# Side-chain swaps in a minibinder against phosphoribosylglycinamide formyltransferase

A proline in a helix of bacterial phosphoribosylglycinamide formyltransferase was the landmark of this site, its nonpolar ring surrounded by side chains from a 65-residue minibinder. Structures and outcomes alike were computed, so nothing said here about binding was measured.

Target sequence: MGHPIMFDAADPLLARLRQVCLALPDAAEKISHGRPNWYTTKVFAVYGGSVKGDHANPLLSRALLFLPDPEERAALEQDERFHVPAYYGPAGWLALPLDDGPDGGDPGPDWDEVAELVESSYRQTAGTRRVARLDDERGRARD

Starting binder: SGLTEAQRQKMLRQLLAVVEEGKGVPDEELEAIMRDYLIQNFDDEADIRFFWRIFEVLLEARRQQ

Computed backbone of the complex, before any changes:
Amino acid sequence: MGHPIMFDAADPLLARLRQVCLALPDAAEKISHGRPNWYTTKVFAVYGGSVKGDHANPLLSRALLFLPDPEERAALEQDERFHVPAYYGPAGWLALPLDDGPDGGDPGPDWDEVAELVESSYRQTAGTRRVARLDDERGRARD
Amino acid sequence: SGLTEAQRQKMLRQLLAVVEEGKGVPDEELEAIMRDYLIQNFDDEADIRFFWRIFEVLLEARRQQ
């Protein structure tokens, strides 16, 4: 099955998110359902999605979709920036728009926050060995 | 393999939610979405095949209405 491409390949938000995702051990990129996905054996981040129950709404077209840390999920669900994406929601995924959000005034994301969210999703999906390798790399960084 | 009954019921509810979200979506597209969903959320190939069979039954029931 082919799906139309649903993103701009020259999008600078995509370029920055790609750098964040591909920095993680064994991370690779693929296109699935017309959108960029980053994965090892499982997908841990997606760029772009549809709003649950309102698929025509473009709110999440430039969003990070990710699987939140279960301990943080309740707090993130209370934060108005986060939304439930179509199809990923039943598994517990959330979406954070990386462009102007619902309040219209935010000029861009906190990329330190984005990196933390992506890493949290990675830790839940990449398996124990990859997570241990990530931890080793961070413990040895700048020796 | 290895799922408890509670885990099976949770996974079944999630599967049904994905099917419901796909109301009005062409069968071929929903099949692709469900295939990706099962592969992403299940580790055991036997579990994937089990829930795929349930999905096929639901899809056939949908077509006959």

Binder helix 1 met that proline, target P90, through Q14, A17 and V18, while its E21 lay against target K52, A86 and Y87. On binder helix 2, I33 touched target Y87, Y37 touched target A91, D36 hydrogen-bonded to target S32 and H33, and Q40 engaged target K42 and V43. In the following loop, binder D43 formed a salt bridge with target K42.

Each trial was built on the best design so far, the incumbent, and compared with it. Swaps were carried forward only when the variant became the new incumbent.

## Trial 1: A32Y

According to the structural model, A32Y decreased binding. The alanine, on binder helix 2, had only grazed target H33, and the tyrosine variant could not be placed reliably on the target. A bulky ring may have been too much for this edge of the interface.

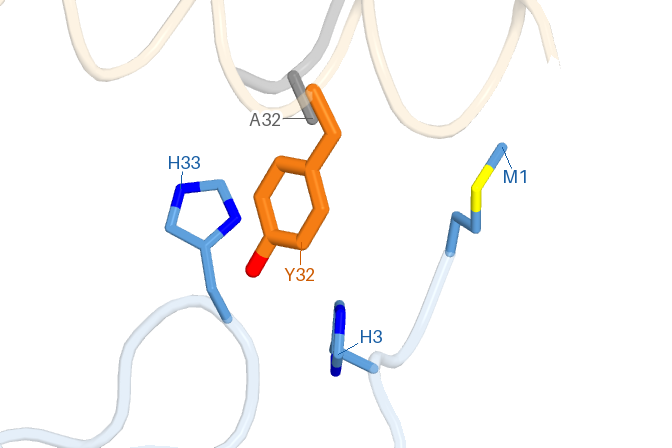
A32Y near target M1, H3 and H33, with the old side chain gray, the new one orange and target residues blue. Here and below, any dashes link polar atoms that lie close in one sampled model; the description keeps to bonds found in a majority of the models.

## Trial 2: D36T

The D36T variant's predicted affinity fell sharply. The aspartate on helix 2 had hydrogen-bonded to target S32 and H33, and without it no dependable complex emerged. Threonine, shorter in reach and uncharged, probably could not serve both partners as a carboxylate could.

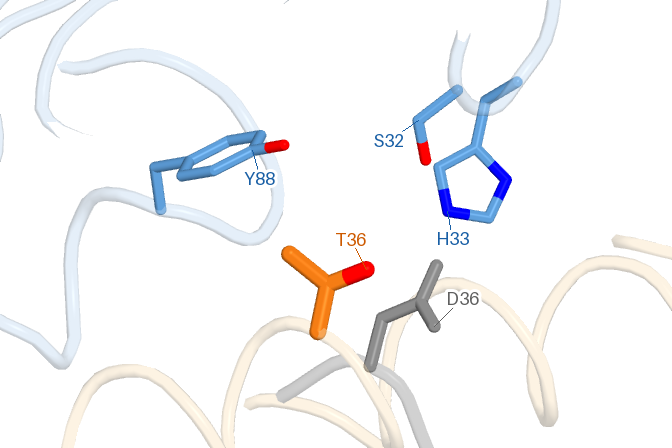
D36T beside target S32, H33 and Y88.

## Trial 3: A32L and N41R

Judged against the incumbent, A32L with N41R conferred greatly diminished predicted binding. Both original helix 2 residues had made marginal contacts, A32 with target H33 and N41 with target A91. The variant's placement was uncertain. Added bulk at either position could have been responsible.

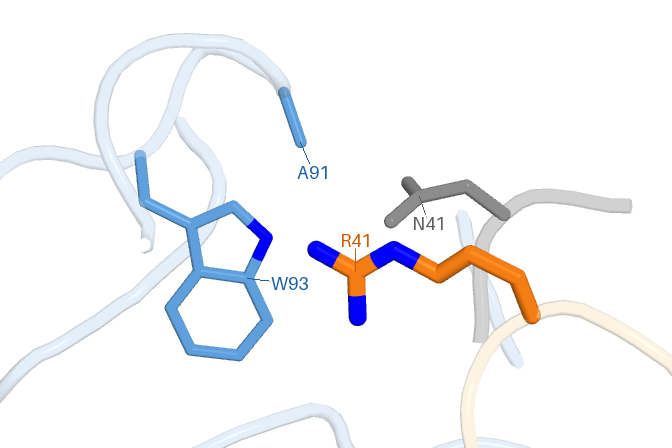
N41R near target A91 and W93.

## Trial 4: Q14V and E29Q

On this prediction, Q14V with E29Q would make binding much weaker. Q14 on helix 1 had rested against target P90 and hydrogen-bonded to its backbone, while E29 on helix 2 had only brushed target H3. No trustworthy arrangement was found for the variant. Valine's branching may have suited this helical position poorly, but the lost charge at 29 was not tested separately.

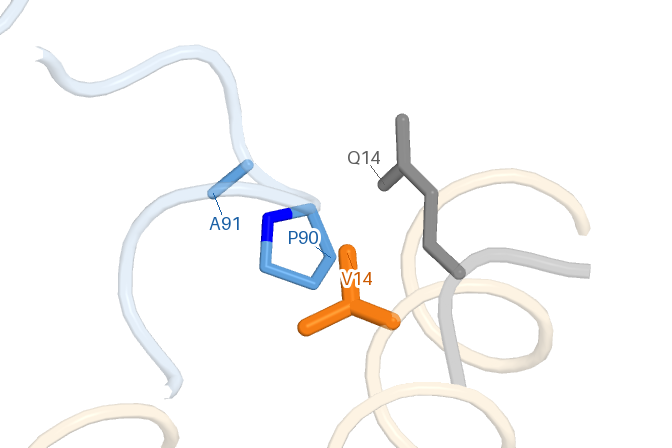
Q14V beside target P90 and A91.

## Trial 5: A32D and Y37F

According to the model, A32D with Y37F increased binding, and both swaps entered the incumbent. Binder D32 remained at the fringe of target H33. Further along helix 2, F37 kept the tyrosine's contact with target A91 and also reached P90. Losing the hydroxyl plausibly let the ring settle against this nonpolar patch, although neither swap could be credited alone.

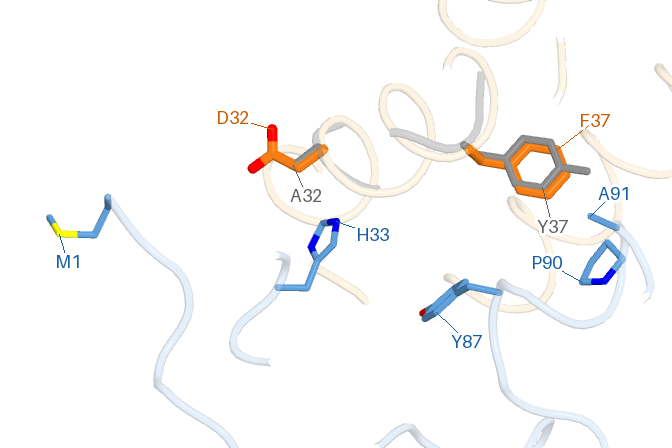
Y37F and A32D with target M1, H33, Y87, P90 and A91.

## Trial 6: Q9R and Q14A

The computed affinity of the variant carrying Q9R and Q14A increased, making it the incumbent. Position 9 on helix 1 had no persistent target contact before or after. A14 still touched target P90 but gave up the hydrogen bond to its backbone. Elsewhere, binder E21 traded target A86 for P90, and binder F37 lost contact with P90. These mixed changes did not clearly explain the gain.

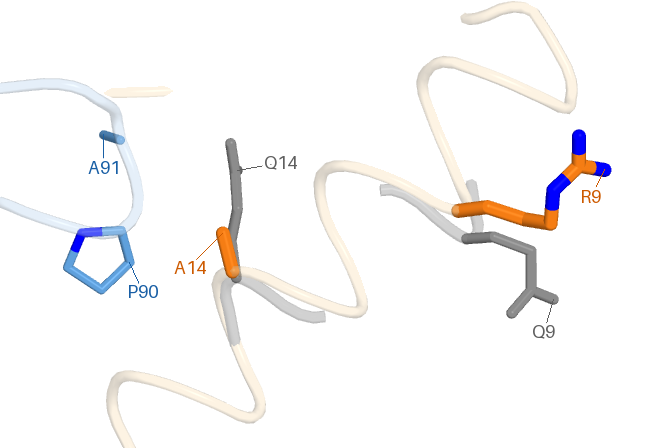
Q14A and Q9R with target P90 and A91.

## Trial 7: F42L

Against the incumbent, F42L conferred improved binding in the model and was carried forward. The phenylalanine, in the loop after helix 2, had scarcely reached target K42, whereas L42 hydrogen-bonded to it through the binder backbone. Binder F37 also regained target P90. Since the new bond came from the main chain, leucine probably helped by letting the loop sit differently.

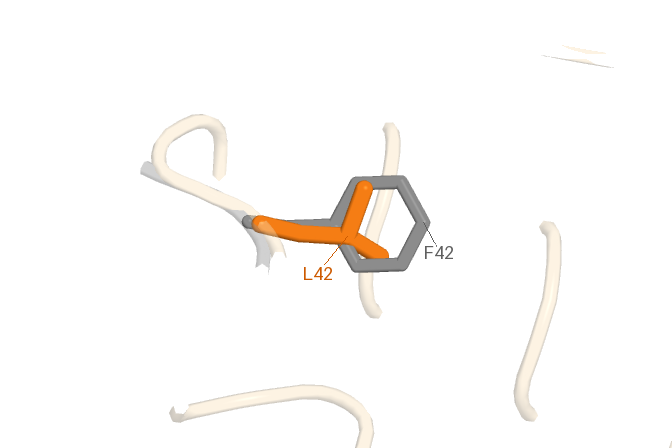
F42L, with no target residue close enough to be drawn.

## Trial 8: A14Q

On this prediction, A14Q would make binding essentially no different, so A14 stayed. Both side chains lay against target P90, and glutamine did not recover its earlier hydrogen bond. This cast doubt on alanine as the source of the gain in trial 6, though the contacts offered no mechanism for binder R9 either.

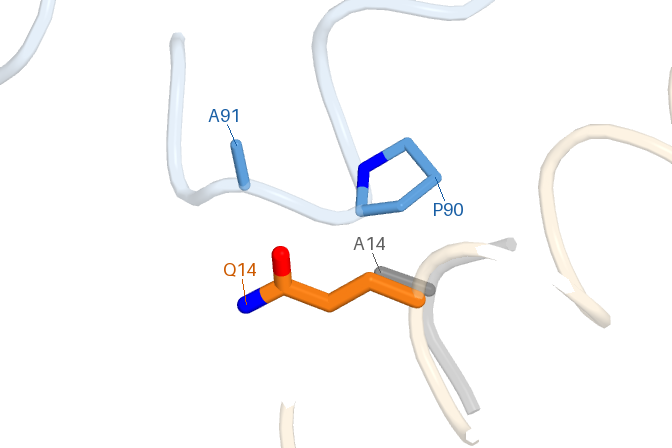
A14Q beside target P90 and A91.

## Trial 9: K23E

According to the structural model, K23E left binding about the same and was not kept. Neither residue, in the loop after helix 1, made lasting contact with the target, which probably explained why even a charge reversal mattered so little.

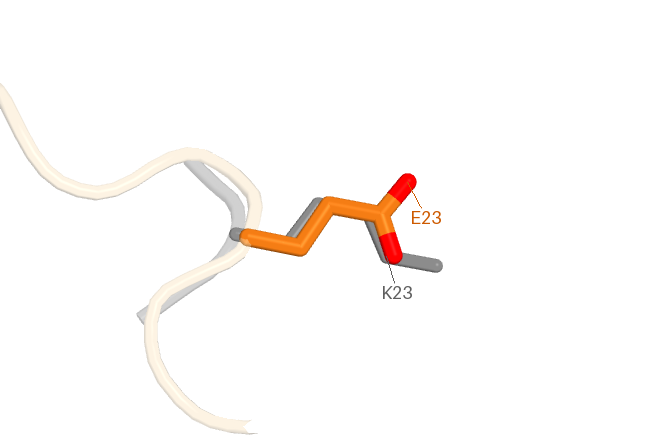
K23E, with no target residue near enough to show.

## Trial 10: N41Y and L42E

With N41Y and L42E, predicted affinity decreased steeply. N41 at the end of helix 2 had skimmed target K42 and A91, and the backbone of L42 had bonded to target K42. The variant had no well-defined binding position. Tyrosine may have crowded the junction, or glutamate may have reshaped the loop.

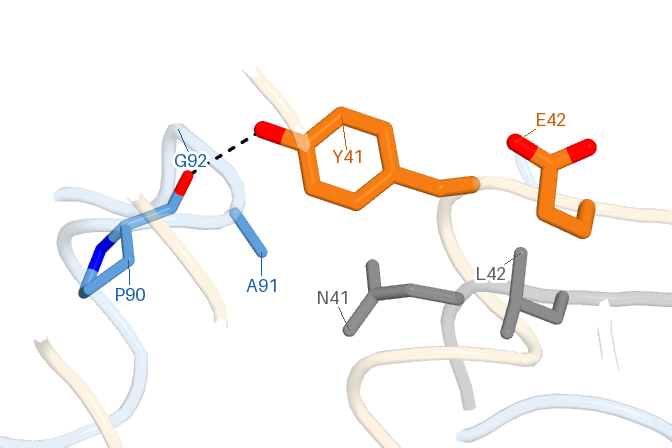
N41Y and L42E with target P90, A91 and G92.

## Trial 11: E21Q and E45P

Judged against the incumbent, E21Q with E45P conferred no appreciable change in modelled binding. On helix 1, Q21 preserved the contacts with target K52, Y87 and P90, including the hydrogen bonds with Y87. Shape and polarity therefore seemed more important here than charge. Position 45 on helix 3 had no stable target contact in either form.

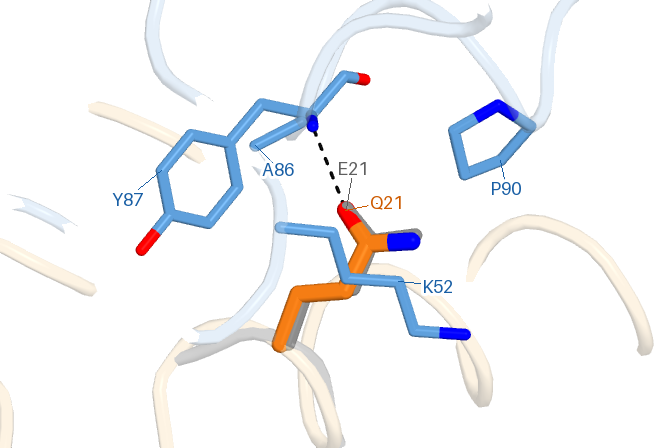
E21Q among target K52, A86, Y87 and P90.

## Trial 12: D43A

On this prediction, D43A would make binding far weaker. The loop aspartate had formed a salt bridge with target K42, and alanine kept no consistent contact at all. As a single swap, this pointed directly to the value of a negative charge facing that lysine.

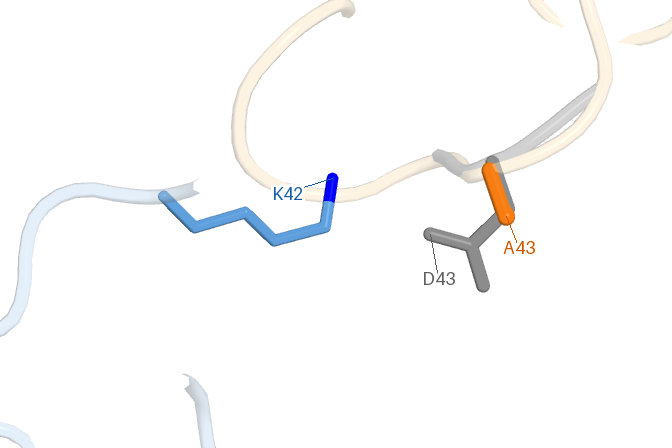
D43A beside target K42.

## Trial 13: V18H and D36T

According to the model, V18H with D36T greatly decreased binding. V18 on helix 1 had supplied a nonpolar surface for target P90, and D36 had bonded to target S32 and H33. The resulting complex was unreliable. D36T had already been very damaging alone, so the histidine's share remained unknown.

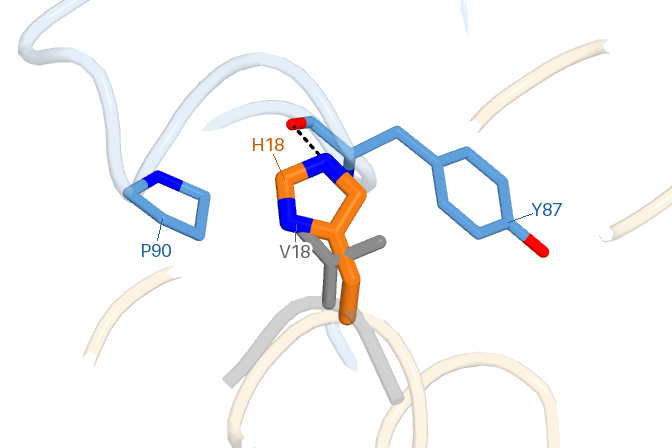
V18H near target Y87 and P90.

## Trial 14: E21L and L42K

Computed affinity dropped heavily for the variant with E21L and L42K. Binder E21 had combined close contact with hydrogen bonding around target Y87, and binder L42 had bonded to target K42. The model could not settle on a bound arrangement. Leucine may have lacked the polarity needed at 21, or the new lysine may have been repelled by target K42.

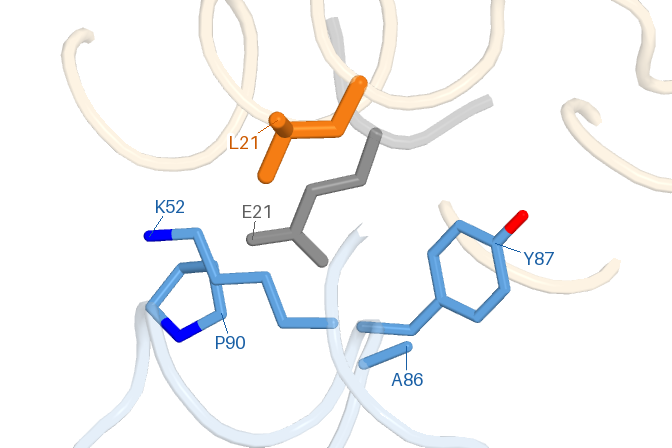
E21L laid onto the earlier design's pose, with target K52, A86, Y87 and P90.

## Trial 15: A17M

Relative to the incumbent, A17M conferred no real change in predicted binding. Methionine on helix 1 leaned against target P90 just as alanine had. The longer side chain found no new partner, suggesting spare room with little to gain from filling it.

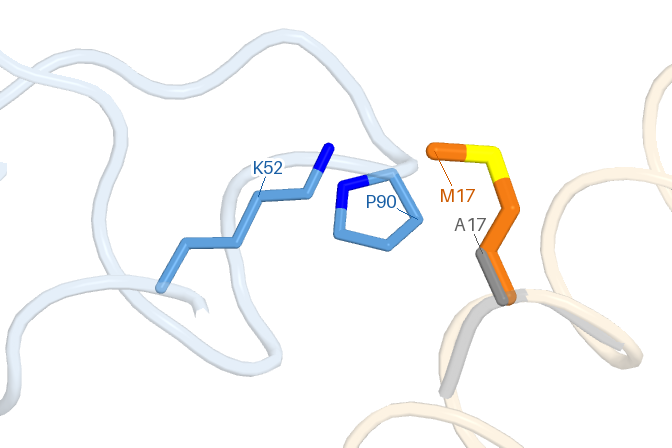
A17M near target K52 and P90.

## Trial 16: Q40A

On this prediction, Q40A would make binding much weaker. Q40 on helix 2 had lain against target V43, hydrogen-bonded to that residue's backbone, and bonded through its own backbone to target K42. Alanine retained only a glancing contact with K42.

The effects spread. Binder L42 lost its bond to target K42, and binder E21 and F37 lost target P90, although binder V18 gained target Y87 and E21 gained target A86. The glutamine's long, polar side chain apparently helped to position the whole binder.

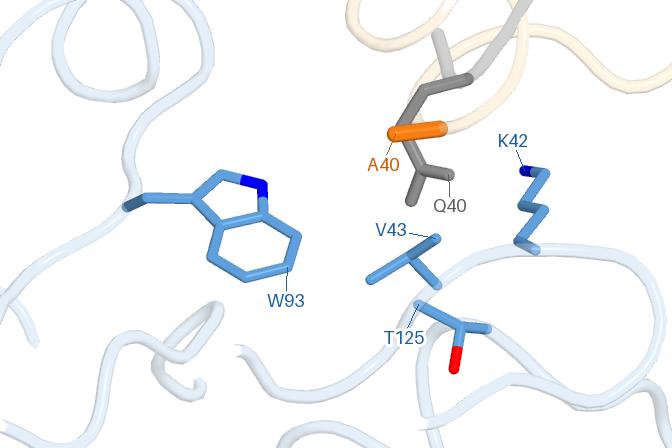
Q40A with target K42, V43, W93 and T125.

## Trial 17: E45P and V57P

According to the structural model, E45P with V57P left binding largely unaffected. Both positions lay on helix 3 and had no sustained target contact before or after. Proline often disrupts helices, however, so this result did not establish that the fold would be equally stable.

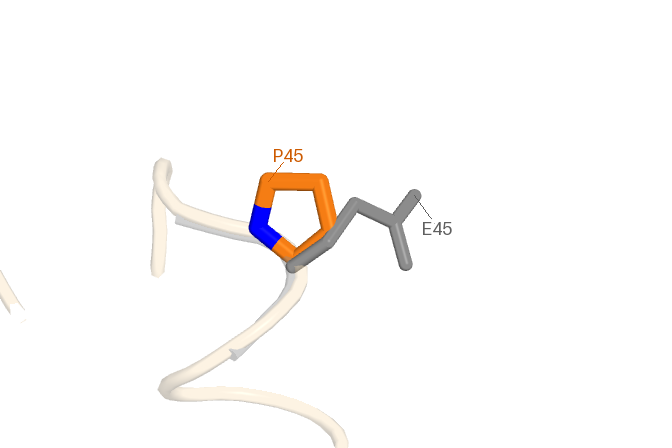
E45P, with no target residue within drawing range.

## Trial 18: E21Q and I39E

The variant with E21Q and I39E maintained its predicted affinity. Q21 again reproduced the glutamate's contacts with target K52, Y87 and P90. On helix 2, the faint contact of I39 with target K42 became a hydrogen bond from the backbone of E39. The extra bond brought no evident net benefit, and neither swap was kept.

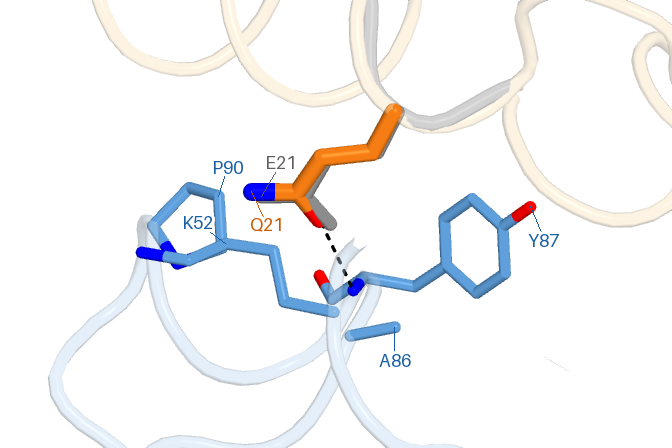
E21Q with target K52, A86, Y87 and P90.

## Trial 19: Q40E and L42Y

Judged against the incumbent, Q40E with L42Y conferred severely diminished binding in the model. Binder Q40 and L42 had held the target loop at K42 and V43, and the variant lacked a credible bound position. Glutamate cannot donate a side-chain hydrogen bond as glutamine can, which may have mattered at the V43 backbone. Tyrosine also restored an aromatic ring at binder position 42, where phenylalanine had fared worse than leucine.

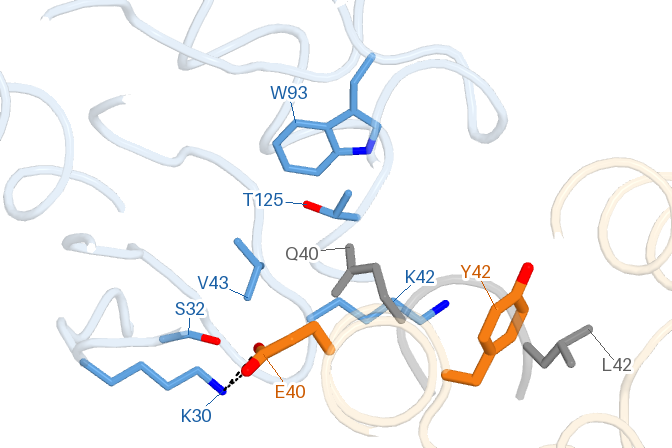
Q40E and L42Y with target K30, S32, K42, V43, W93 and T125.

## The best design

The incumbent from trial 7 ranked best overall, carrying Q9R, Q14A, A32D, Y37F and F42L. Its predicted binding was far better than that of the starting design, and its interface was modelled with confidence.

Final binder: SGLTEAQRRKMLRALLAVVEEGKGVPDEELEDIMRDFLIQNLDDEADIRFFWRIFEVLLEARRQQ

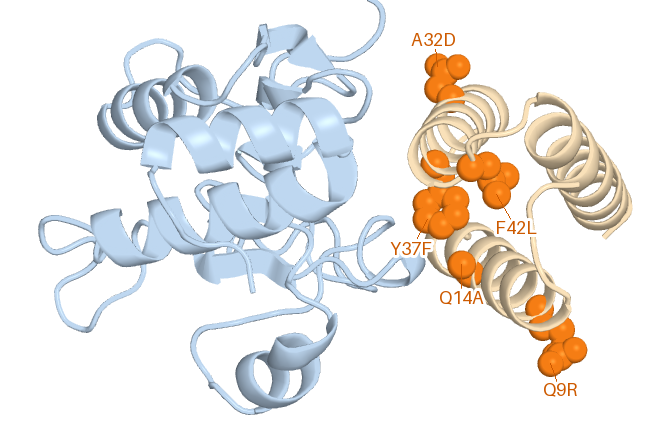
The whole final complex, with the target pale blue, the binder pale orange and side chains that differ from the start as orange spheres.

## What this target wants from a binder

The predictions favored three polar anchors on the binder, each supported by a single swap: aspartate at 36 for target S32 and H33, glutamine at 40 for target K42 and V43, and aspartate at 43 for the charge of target K42.

Around target Y87, P90 and A91, they favored a nonpolar surface made of binder A14, A17, V18, I33 and F37, with glutamine tolerated at 14 and methionine at 17. Binder position 21 accepted glutamate or glutamine, both of which kept the hydrogen bonds with target Y87. Leucine was the preferred residue at binder position 42, while swaps at 23, 45 and 57 made little difference.

The predictions argued against shortening the anchors or placing tyrosine at binder position 32. Large residues at 41, charged residues or tyrosine at 42, and the swaps Q14V, V18H, E21L, E29Q, A32L and Q40E also warranted caution, though each appeared only as half of an unfavorable pair.